# Recognition of a head decoration protein by an antibody Fv

The starting design was an antibody Fv, modelled against a largely loop-built surface of a head decoration protein from Enterobacterales.

Target sequence: MAHIEEFVHHQPLGGSDDANTAIGAAEIAADTPALTPLMLDATKGLLMPWDGANAGTAIGVLALNVTAGQASVTYYKSGTFRTSDLLWPAGLSAEQKQNAFVGSAVSVN

Starting design: VH: QVQLVQSGAEVKKPGASVKVSCKAFGYTFTSSSIHWVRQAPGQGLEWVGWIRPSDGDTNYAQKFQGRVTMTRDTSISTAYMELSRLRSDDTAVYYCARETNMIQRIGIWGQGTMVTVSS VL: DIQMTQSPSSVSASVGDRVTIACRASESDSRNFNWYQQRPGKAPQLLIYAADFLESGVPSRFSGSGSGTDFTLTINSLQPEDFATYYCQQFLYTPLTFGGGTKLEIK

Predicted structure:
């Protein structure tokens, strides 16, 4: 390969490396920092912090700090994030963090 | 109001077991993990483990593996911690605590249960 | 296991003083880091989560900061109710671990 920079800047066609944002309806009970993994509440379908319970159920990453009671949030629906930059729930192994977003357009490395 | 209420103080002999209860009020019990933390007299805080009430999954500190069992009864919104083969250095206040919104906000603590192990 | 080294182990201060308490993690933390206050005979109470977020109802004279392995709790303009023991805690890996505590006493 002639240039290492090309690999660093490579983006697959329609690839998950792009960090795209969306706005979603949410139920946020406490002030919540940006870079918190998110899931959908199974009953209400509202965005909330990911509970760490099941691999592949984290579906996004909070893009901005949010205030308790805020009805909607801006979040990354896609992109690649360093594992060390995210604010994880308690008790996760490295494997659980690696697989948190399997099946979504978000990846961690 | 949200609160955790624990069972009363226990005095045990070495080799016995103790089971501490932690009853939740004011929130959906299955929505939050319950952590157990102990504090020996004059000492700091030591994490024992957690239980997820929705499915009963647990994670124990290695130091307690094989001696601790955490369970729950969702019909009465109660978590339990049982510690077996007690020794004098298990003398401590045992706290249960709620992890709120799964962002590691352990914001609600029970009042603590003193367990004294003496011959 | 991640070791949490907390300093000082005790401090004497007066009402109105500014106090800073330090905590060092043995491994780099991703801001999964909390501070607790414990009054004698009481359960711990959460002050700060995610390194610098105040828990609801905690006065603004409390603040947290830090990055990498080094984290601090600052109390500006101490009040009589602030004399207690303070603990840091990491949430990066199990077992979850606490610092050894800092006892804040009235001078």

Heavy-chain CDR-H3 lay against target Pro49, Asp51 and Trp88 to Ala90. Light-chain CDR-L3 met target Ala90, Gly91 and Lys97, while CDR-L2 covered target Asp31 to Pro33. Residues are numbered sequentially along each chain. All structures and binding effects were computed, so experiments might show otherwise. Each variant was compared with the template, the best design up to that point.

## 1. Heavy-chain Arg52Ser/light-chain Tyr49Glu

Heavy-chain Arg52, in CDR-H2, rested on target Ala53, and light-chain framework Tyr49 hydrogen-bonded to the backbone of target Asp31. With these substitutions, predicted binding got worse, and the template was kept. No reliable pose emerged, although glutamate would be expected to forfeit the hydrogen bond if tyrosine had been its donor.

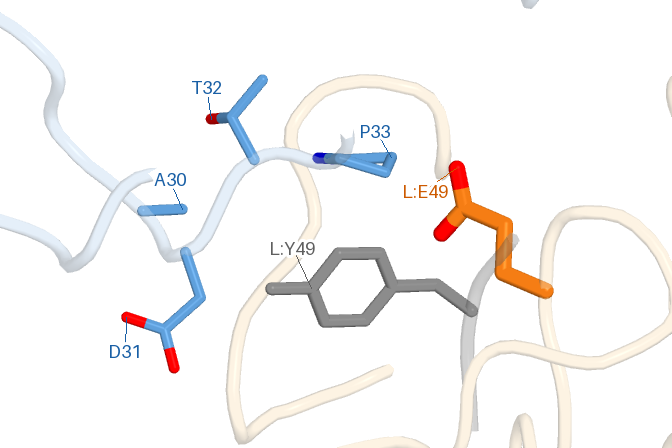
Light-chain Tyr49Glu, with the old side chain gray, the new one orange and target Ala30 to Pro33 blue. Here and below, any dashes link polar atoms that lie close in one sampled model; only those that persist from model to model count as bonds in the text.

## 2. Light-chain Tyr93Asp

Light-chain Tyr93, in CDR-L3, only grazed target Lys97. The prediction for aspartate was better binding, and this variant became the template. Asp93 brushed target Leu92, while light-chain Asn32 lost its hydrogen bond to the target Trp88 backbone. These contacts did not explain the gain, but a negative charge near Lys97 may have helped.

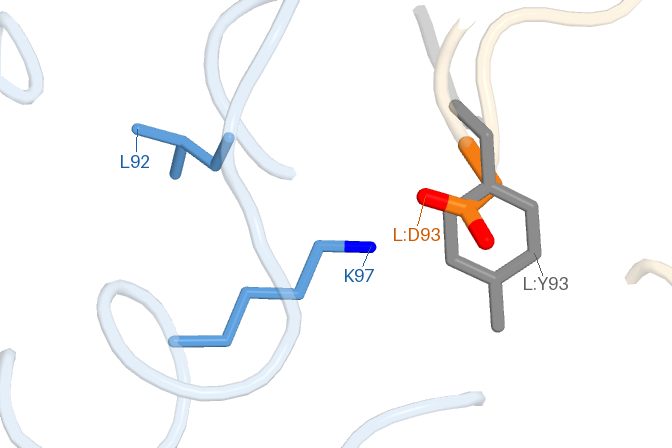
Light-chain Tyr93Asp beside target Leu92 and Lys97.

## 3. Heavy-chain Arg52Tyr/light-chain Asn32Gly

Heavy-chain Arg52 hydrogen-bonded to the target Gly52 backbone and lay against Ala53; light-chain Asn32, in CDR-L1, skimmed target Ser84 and Leu86 to Trp88. This pair hurt predicted binding severely and was dropped. The complex could not be modelled confidently. Glycine may have loosened CDR-L1, or tyrosine may have fitted poorly.

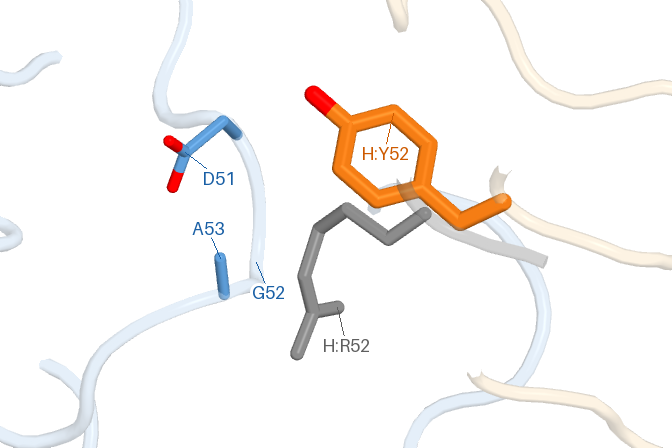
Heavy-chain Arg52Tyr beside target Asp51, Gly52 and Ala53.

## 4. Heavy-chain Ser54Gly

Heavy-chain Ser54, in CDR-H2, had no persistent contact with the target. The substitution was about neutral for predicted binding and was not retained. Glycine made no lasting contact either, suggesting that this side chain contributed little, although heavy-chain Arg105 lost its packing against target Ala30.

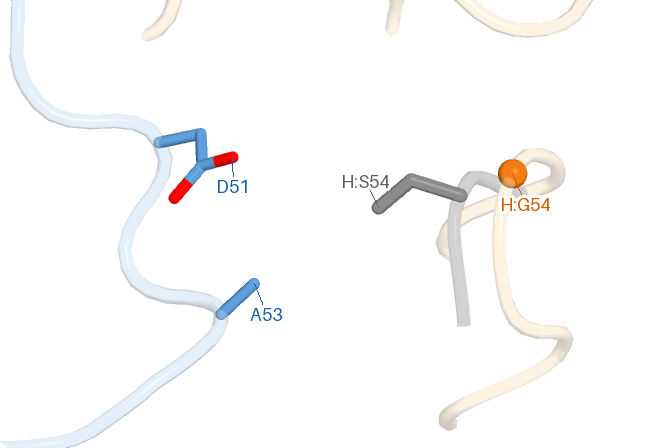
Heavy-chain Ser54Gly with target Asp51 and Ala53.

## 5. Heavy-chain Ile103Phe

Heavy-chain Ile103, in CDR-H3, sat against target Leu87, Trp88 and Pro89. The computed verdict on phenylalanine was much weaker binding, so the template stood. No dependable pose was obtained. Because both residues are hydrophobic, the larger, rigid ring was the likely difficulty.

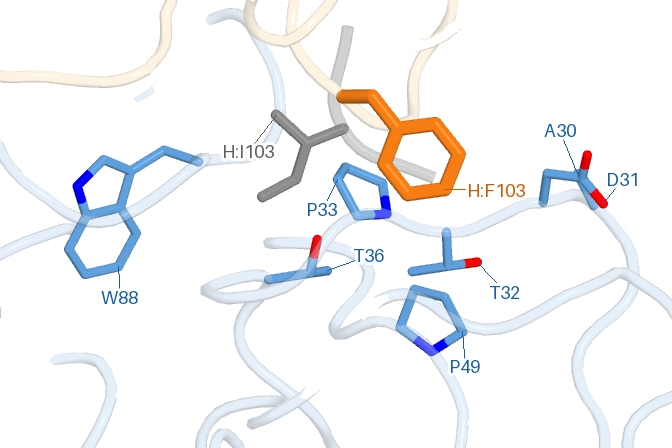
Heavy-chain Ile103Phe among target Ala30 to Pro33, Thr36, Pro49 and Trp88.

## 6. Heavy-chain Trp50Ser/Arg52Thr

In CDR-H2, heavy-chain Trp50 covered target Ala90 and Gly91, while heavy-chain Arg52 engaged target Gly52 and Ala53. When both were shortened, predicted binding fell sharply, and the variant was set aside. Its placement was uncertain. Losing the broad indole surface was a plausible cause, though that substitution was never tested alone.

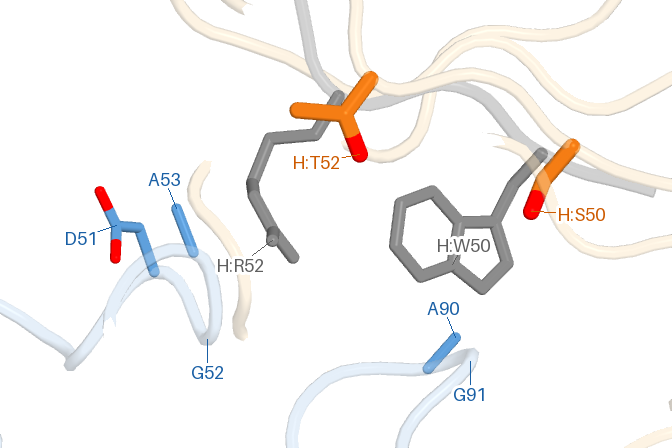
Heavy-chain Trp50Ser/Arg52Thr with target Asp51 to Ala53, Ala90 and Gly91.

## 7. Light-chain Ser30Tyr/Tyr49Asn

Light-chain Ser30, in CDR-L1, lightly touched target Ser84, and light-chain Tyr49 bonded to the target Asp31 backbone. The prediction was far worse binding, leaving the template unchanged. No pose was trustworthy. Asparagine may have been too short to reach Asp31, or the added tyrosine too bulky.

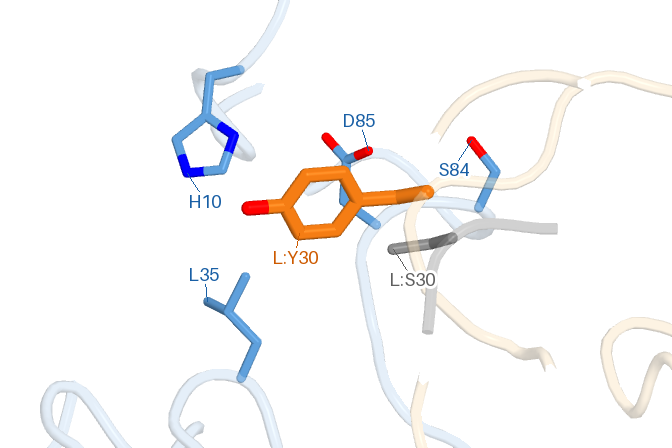
Light-chain Ser30Tyr with target His10, Leu35, Ser84 and Asp85.

## 8. Light-chain Arg31Tyr/Leu92Trp

Light-chain Arg31, in CDR-L1, grazed target Pro33 and Leu87; light-chain Leu92, in CDR-L3, hydrogen-bonded through its backbone to target Lys97. Together the substitutions hurt modelled binding and were discarded. Tyr31 brushed only Leu87, while Trp92 kept the backbone bond and packed against target Thr83, Ser84 and Trp88. The added packing left the decline unexplained, though losing arginine's charge may have mattered.

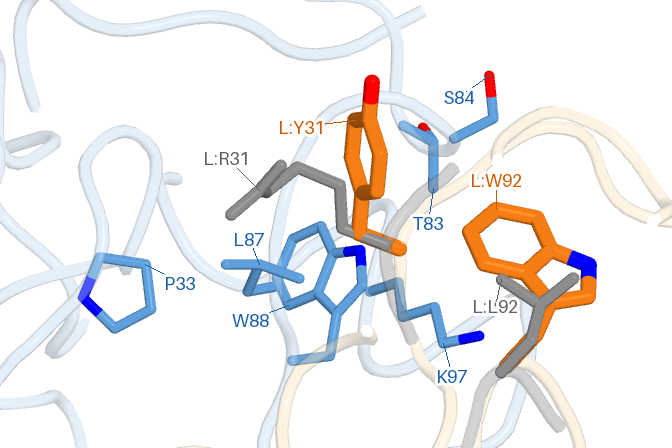
Light-chain Arg31Tyr/Leu92Trp with target Pro33, Thr83, Ser84, Leu87, Trp88 and Lys97.

## 9. Heavy-chain Glu99Val

Heavy-chain Glu99, in CDR-H3, hydrogen-bonded to the backbone of target Ala90. The change to valine greatly weakened predicted binding and was rejected. No secure pose resulted. A carboxylate can accept a hydrogen bond from a backbone amide and valine's side chain cannot, so a polar anchor was probably lost.

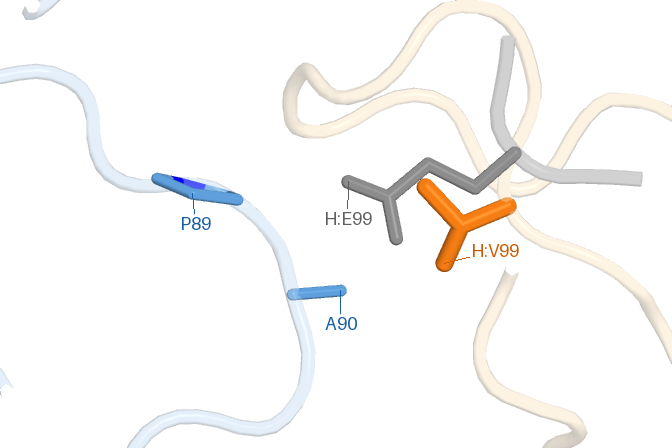
Heavy-chain Glu99Val beside target Pro89 and Ala90.

## 10. Heavy-chain Asp57Tyr/light-chain Asp29Ile

Heavy-chain Asp57, in CDR-H2, just reached target Gln96, whereas light-chain Asp29, in CDR-L1, had no stable target partner. The computed verdict was improved binding, and the pair entered the template. Tyr57 still grazed Gln96, and Ile29 brushed target Ser84. That serine gained a backbone hydrogen bond with light-chain Asn32 and packing from light-chain Leu92, while heavy-chain Arg105 lost its packing on target Ala30. CDR-L1 may have settled more favorably, but either substitution could have been responsible.

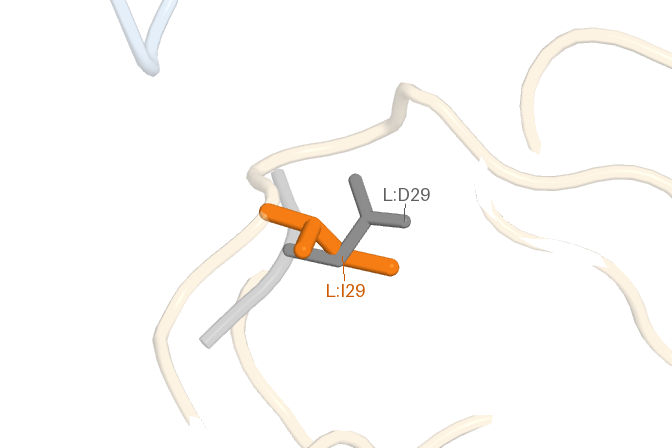
Light-chain Asp29Ile, with no target residue near enough to be drawn.

## 11. Heavy-chain Ile103Trp/light-chain Asn32Tyr

Heavy-chain Ile103 now skimmed target Pro49 and Pro89, and light-chain Asn32 bonded to the backbones of target Ser84 and Leu86. With aromatic residues at both positions, predicted binding became far worse, and the template was kept. The variant could not be placed reliably. Crowding at 103 would agree with the phenylalanine result, though losing the asparagine's bonds could also have contributed.

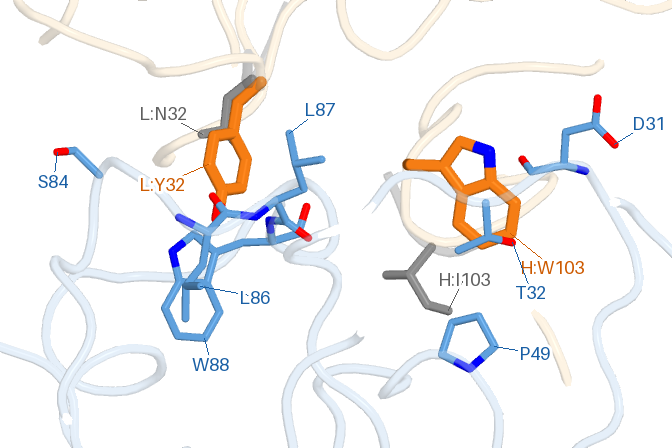
Heavy-chain Ile103Trp/light-chain Asn32Tyr laid onto the earlier pose, with target Asp31, Thr32, Pro49, Ser84 and Leu86 to Trp88.

## 12. Heavy-chain Ile103Met/light-chain Arg31Leu

Heavy-chain Ile103 lightly met target Pro49 and Pro89, while light-chain Arg31 bonded to the target Ala34 backbone and rested on Leu87. The prediction was worse binding, and neither substitution was retained. Met103 lay against target Thr32, Pro33, Thr36 and Leu87, and heavy-chain Gln104 gained packing on target Trp88. Leu31, however, merely grazed Leu87, so the missing hydrogen bond may have outweighed the new contacts.

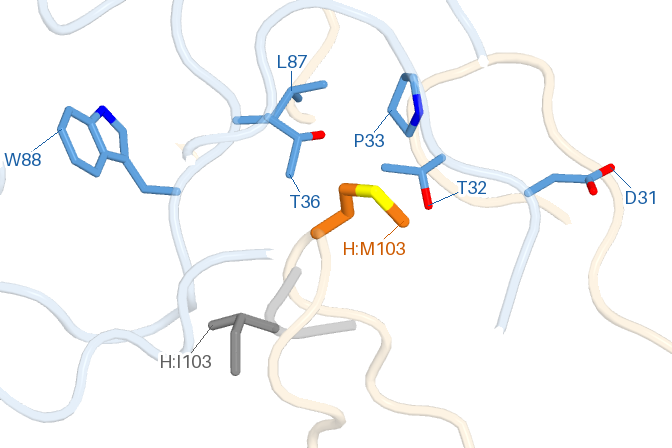
Heavy-chain Ile103Met, with the old binder laid onto the new pose, near target Asp31 to Pro33, Thr36, Leu87 and Trp88.

## 13. Heavy-chain Asp55Asn/light-chain Phe91Leu

Heavy-chain Asp55, in CDR-H2, made no consistent target contact, and light-chain Phe91, in CDR-L3, pressed on target Ala90. This pair helped predicted binding greatly and gave the next template. Asn55 and Leu91 only brushed target Ala53 and Ala90, respectively. New packing appeared elsewhere: heavy-chain Met102 on target Pro89, heavy-chain Arg105 on target Ala30, and light-chain Leu96 on target Ala90. The smaller leucine may have let its neighbors approach, and asparagine may have eased repulsion from target Asp51; their effects were not separated.

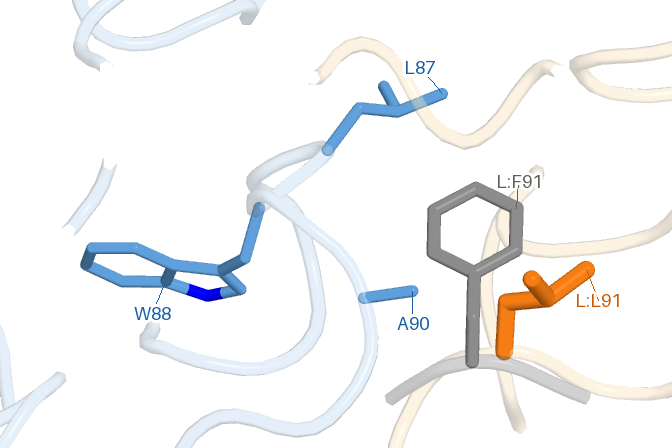
Light-chain Phe91Leu beside target Leu87, Trp88 and Ala90.

## 14. Light-chain Ala50Tyr/Phe53Lys

In CDR-L2, light-chain Ala50 sat on target Pro33, and light-chain Phe53 spanned target Asp31 to Pro33 and Asn65. The double substitution weakened predicted binding and was dropped. The pose shifted, bringing both new residues onto target Leu87, with Tyr50 bonded to the target Trp88 backbone. Heavy-chain Ser54 and Asn101 gained hydrogen bonds, but heavy-chain His35, Trp50 and Asn59 lost contacts at target Ala90 and Gly91. The original small residue and flat ring probably suited the Pro33 surface better.

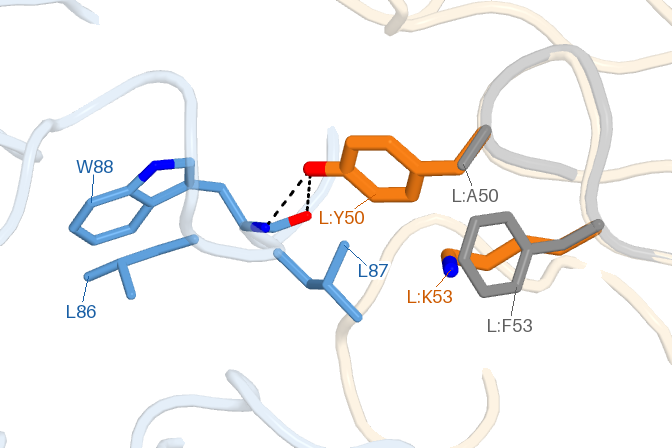
Light-chain Ala50Tyr/Phe53Lys, with the old binder laid onto the new pose, near target Leu86 to Trp88.

## 15. Heavy-chain Arg52Leu/Asn101Asp

Heavy-chain Arg52 lay against target Gly52 and Ala53, bonding to the glycine backbone; heavy-chain Asn101, in CDR-H3, skimmed target Ala29, Ala30 and Pro49. Computed binding held roughly steady, and the template stayed. Leu52 kept the Ala53 packing, and Asp101 the same light contacts. Heavy-chain Trp50, Asn55 and Asn59 gained hydrogen bonds to target Ala90, Ala53 and Gln96, respectively, perhaps offsetting the loss of arginine's bond and of Trp50's packing on target Gly91.

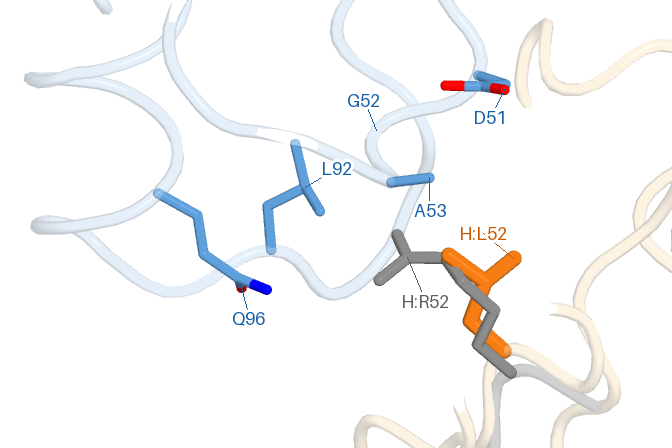
Heavy-chain Arg52Leu with target Asp51 to Ala53, Leu92 and Gln96.

## The preferred design and its interface

Variant 13 was the best overall, with a confidently modelled interface and far better predicted binding than the start. It carried heavy-chain Asp55Asn/Asp57Tyr and light-chain Asp29Ile/Phe91Leu/Tyr93Asp.

Final design: VH: QVQLVQSGAEVKKPGASVKVSCKAFGYTFTSSSIHWVRQAPGQGLEWVGWIRPSNGYTNYAQKFQGRVTMTRDTSISTAYMELSRLRSDDTAVYYCARETNMIQRIGIWGQGTMVTVSS VL: DIQMTQSPSSVSASVGDRVTIACRASESISRNFNWYQQRPGKAPQLLIYAADFLESGVPSRFSGSGSGTDFTLTINSLQPEDFATYYCQQLLDTPLTFGGGTKLEIK

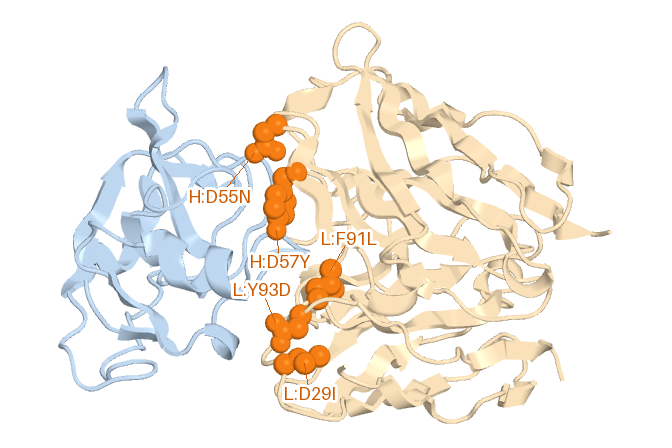
The final complex, with the target pale blue, the binder pale orange and side chains that differ from the start as orange spheres.

The predictions favored polar side chains able to bond to the target's exposed backbone. Heavy-chain Glu99 at target Ala90 was the clearest case; light-chain Asn32 and Tyr49 appeared to serve similarly, although they were changed only alongside other residues. Around these bonds, the favored packing came from aromatic heavy-chain Trp50 at target Gly91 and Leu92, compact heavy-chain Ile103 at target Pro49, and light-chain Ala50 and Phe53 at target Pro33. An acidic residue was preferred at light-chain 93, which formed a salt bridge with target Lys97 in the final model, and leucine at light-chain 91 was favored together with neutral heavy-chain Asn55.

The predictions argued against an aromatic ring at heavy-chain 103, a short nonpolar residue at heavy-chain 99, and reshaping CDR-L2 with bulk and charge. Heavy-chain Arg52 was replaceable in at least one setting, and extra packing by a new side chain did not by itself ensure better predicted binding.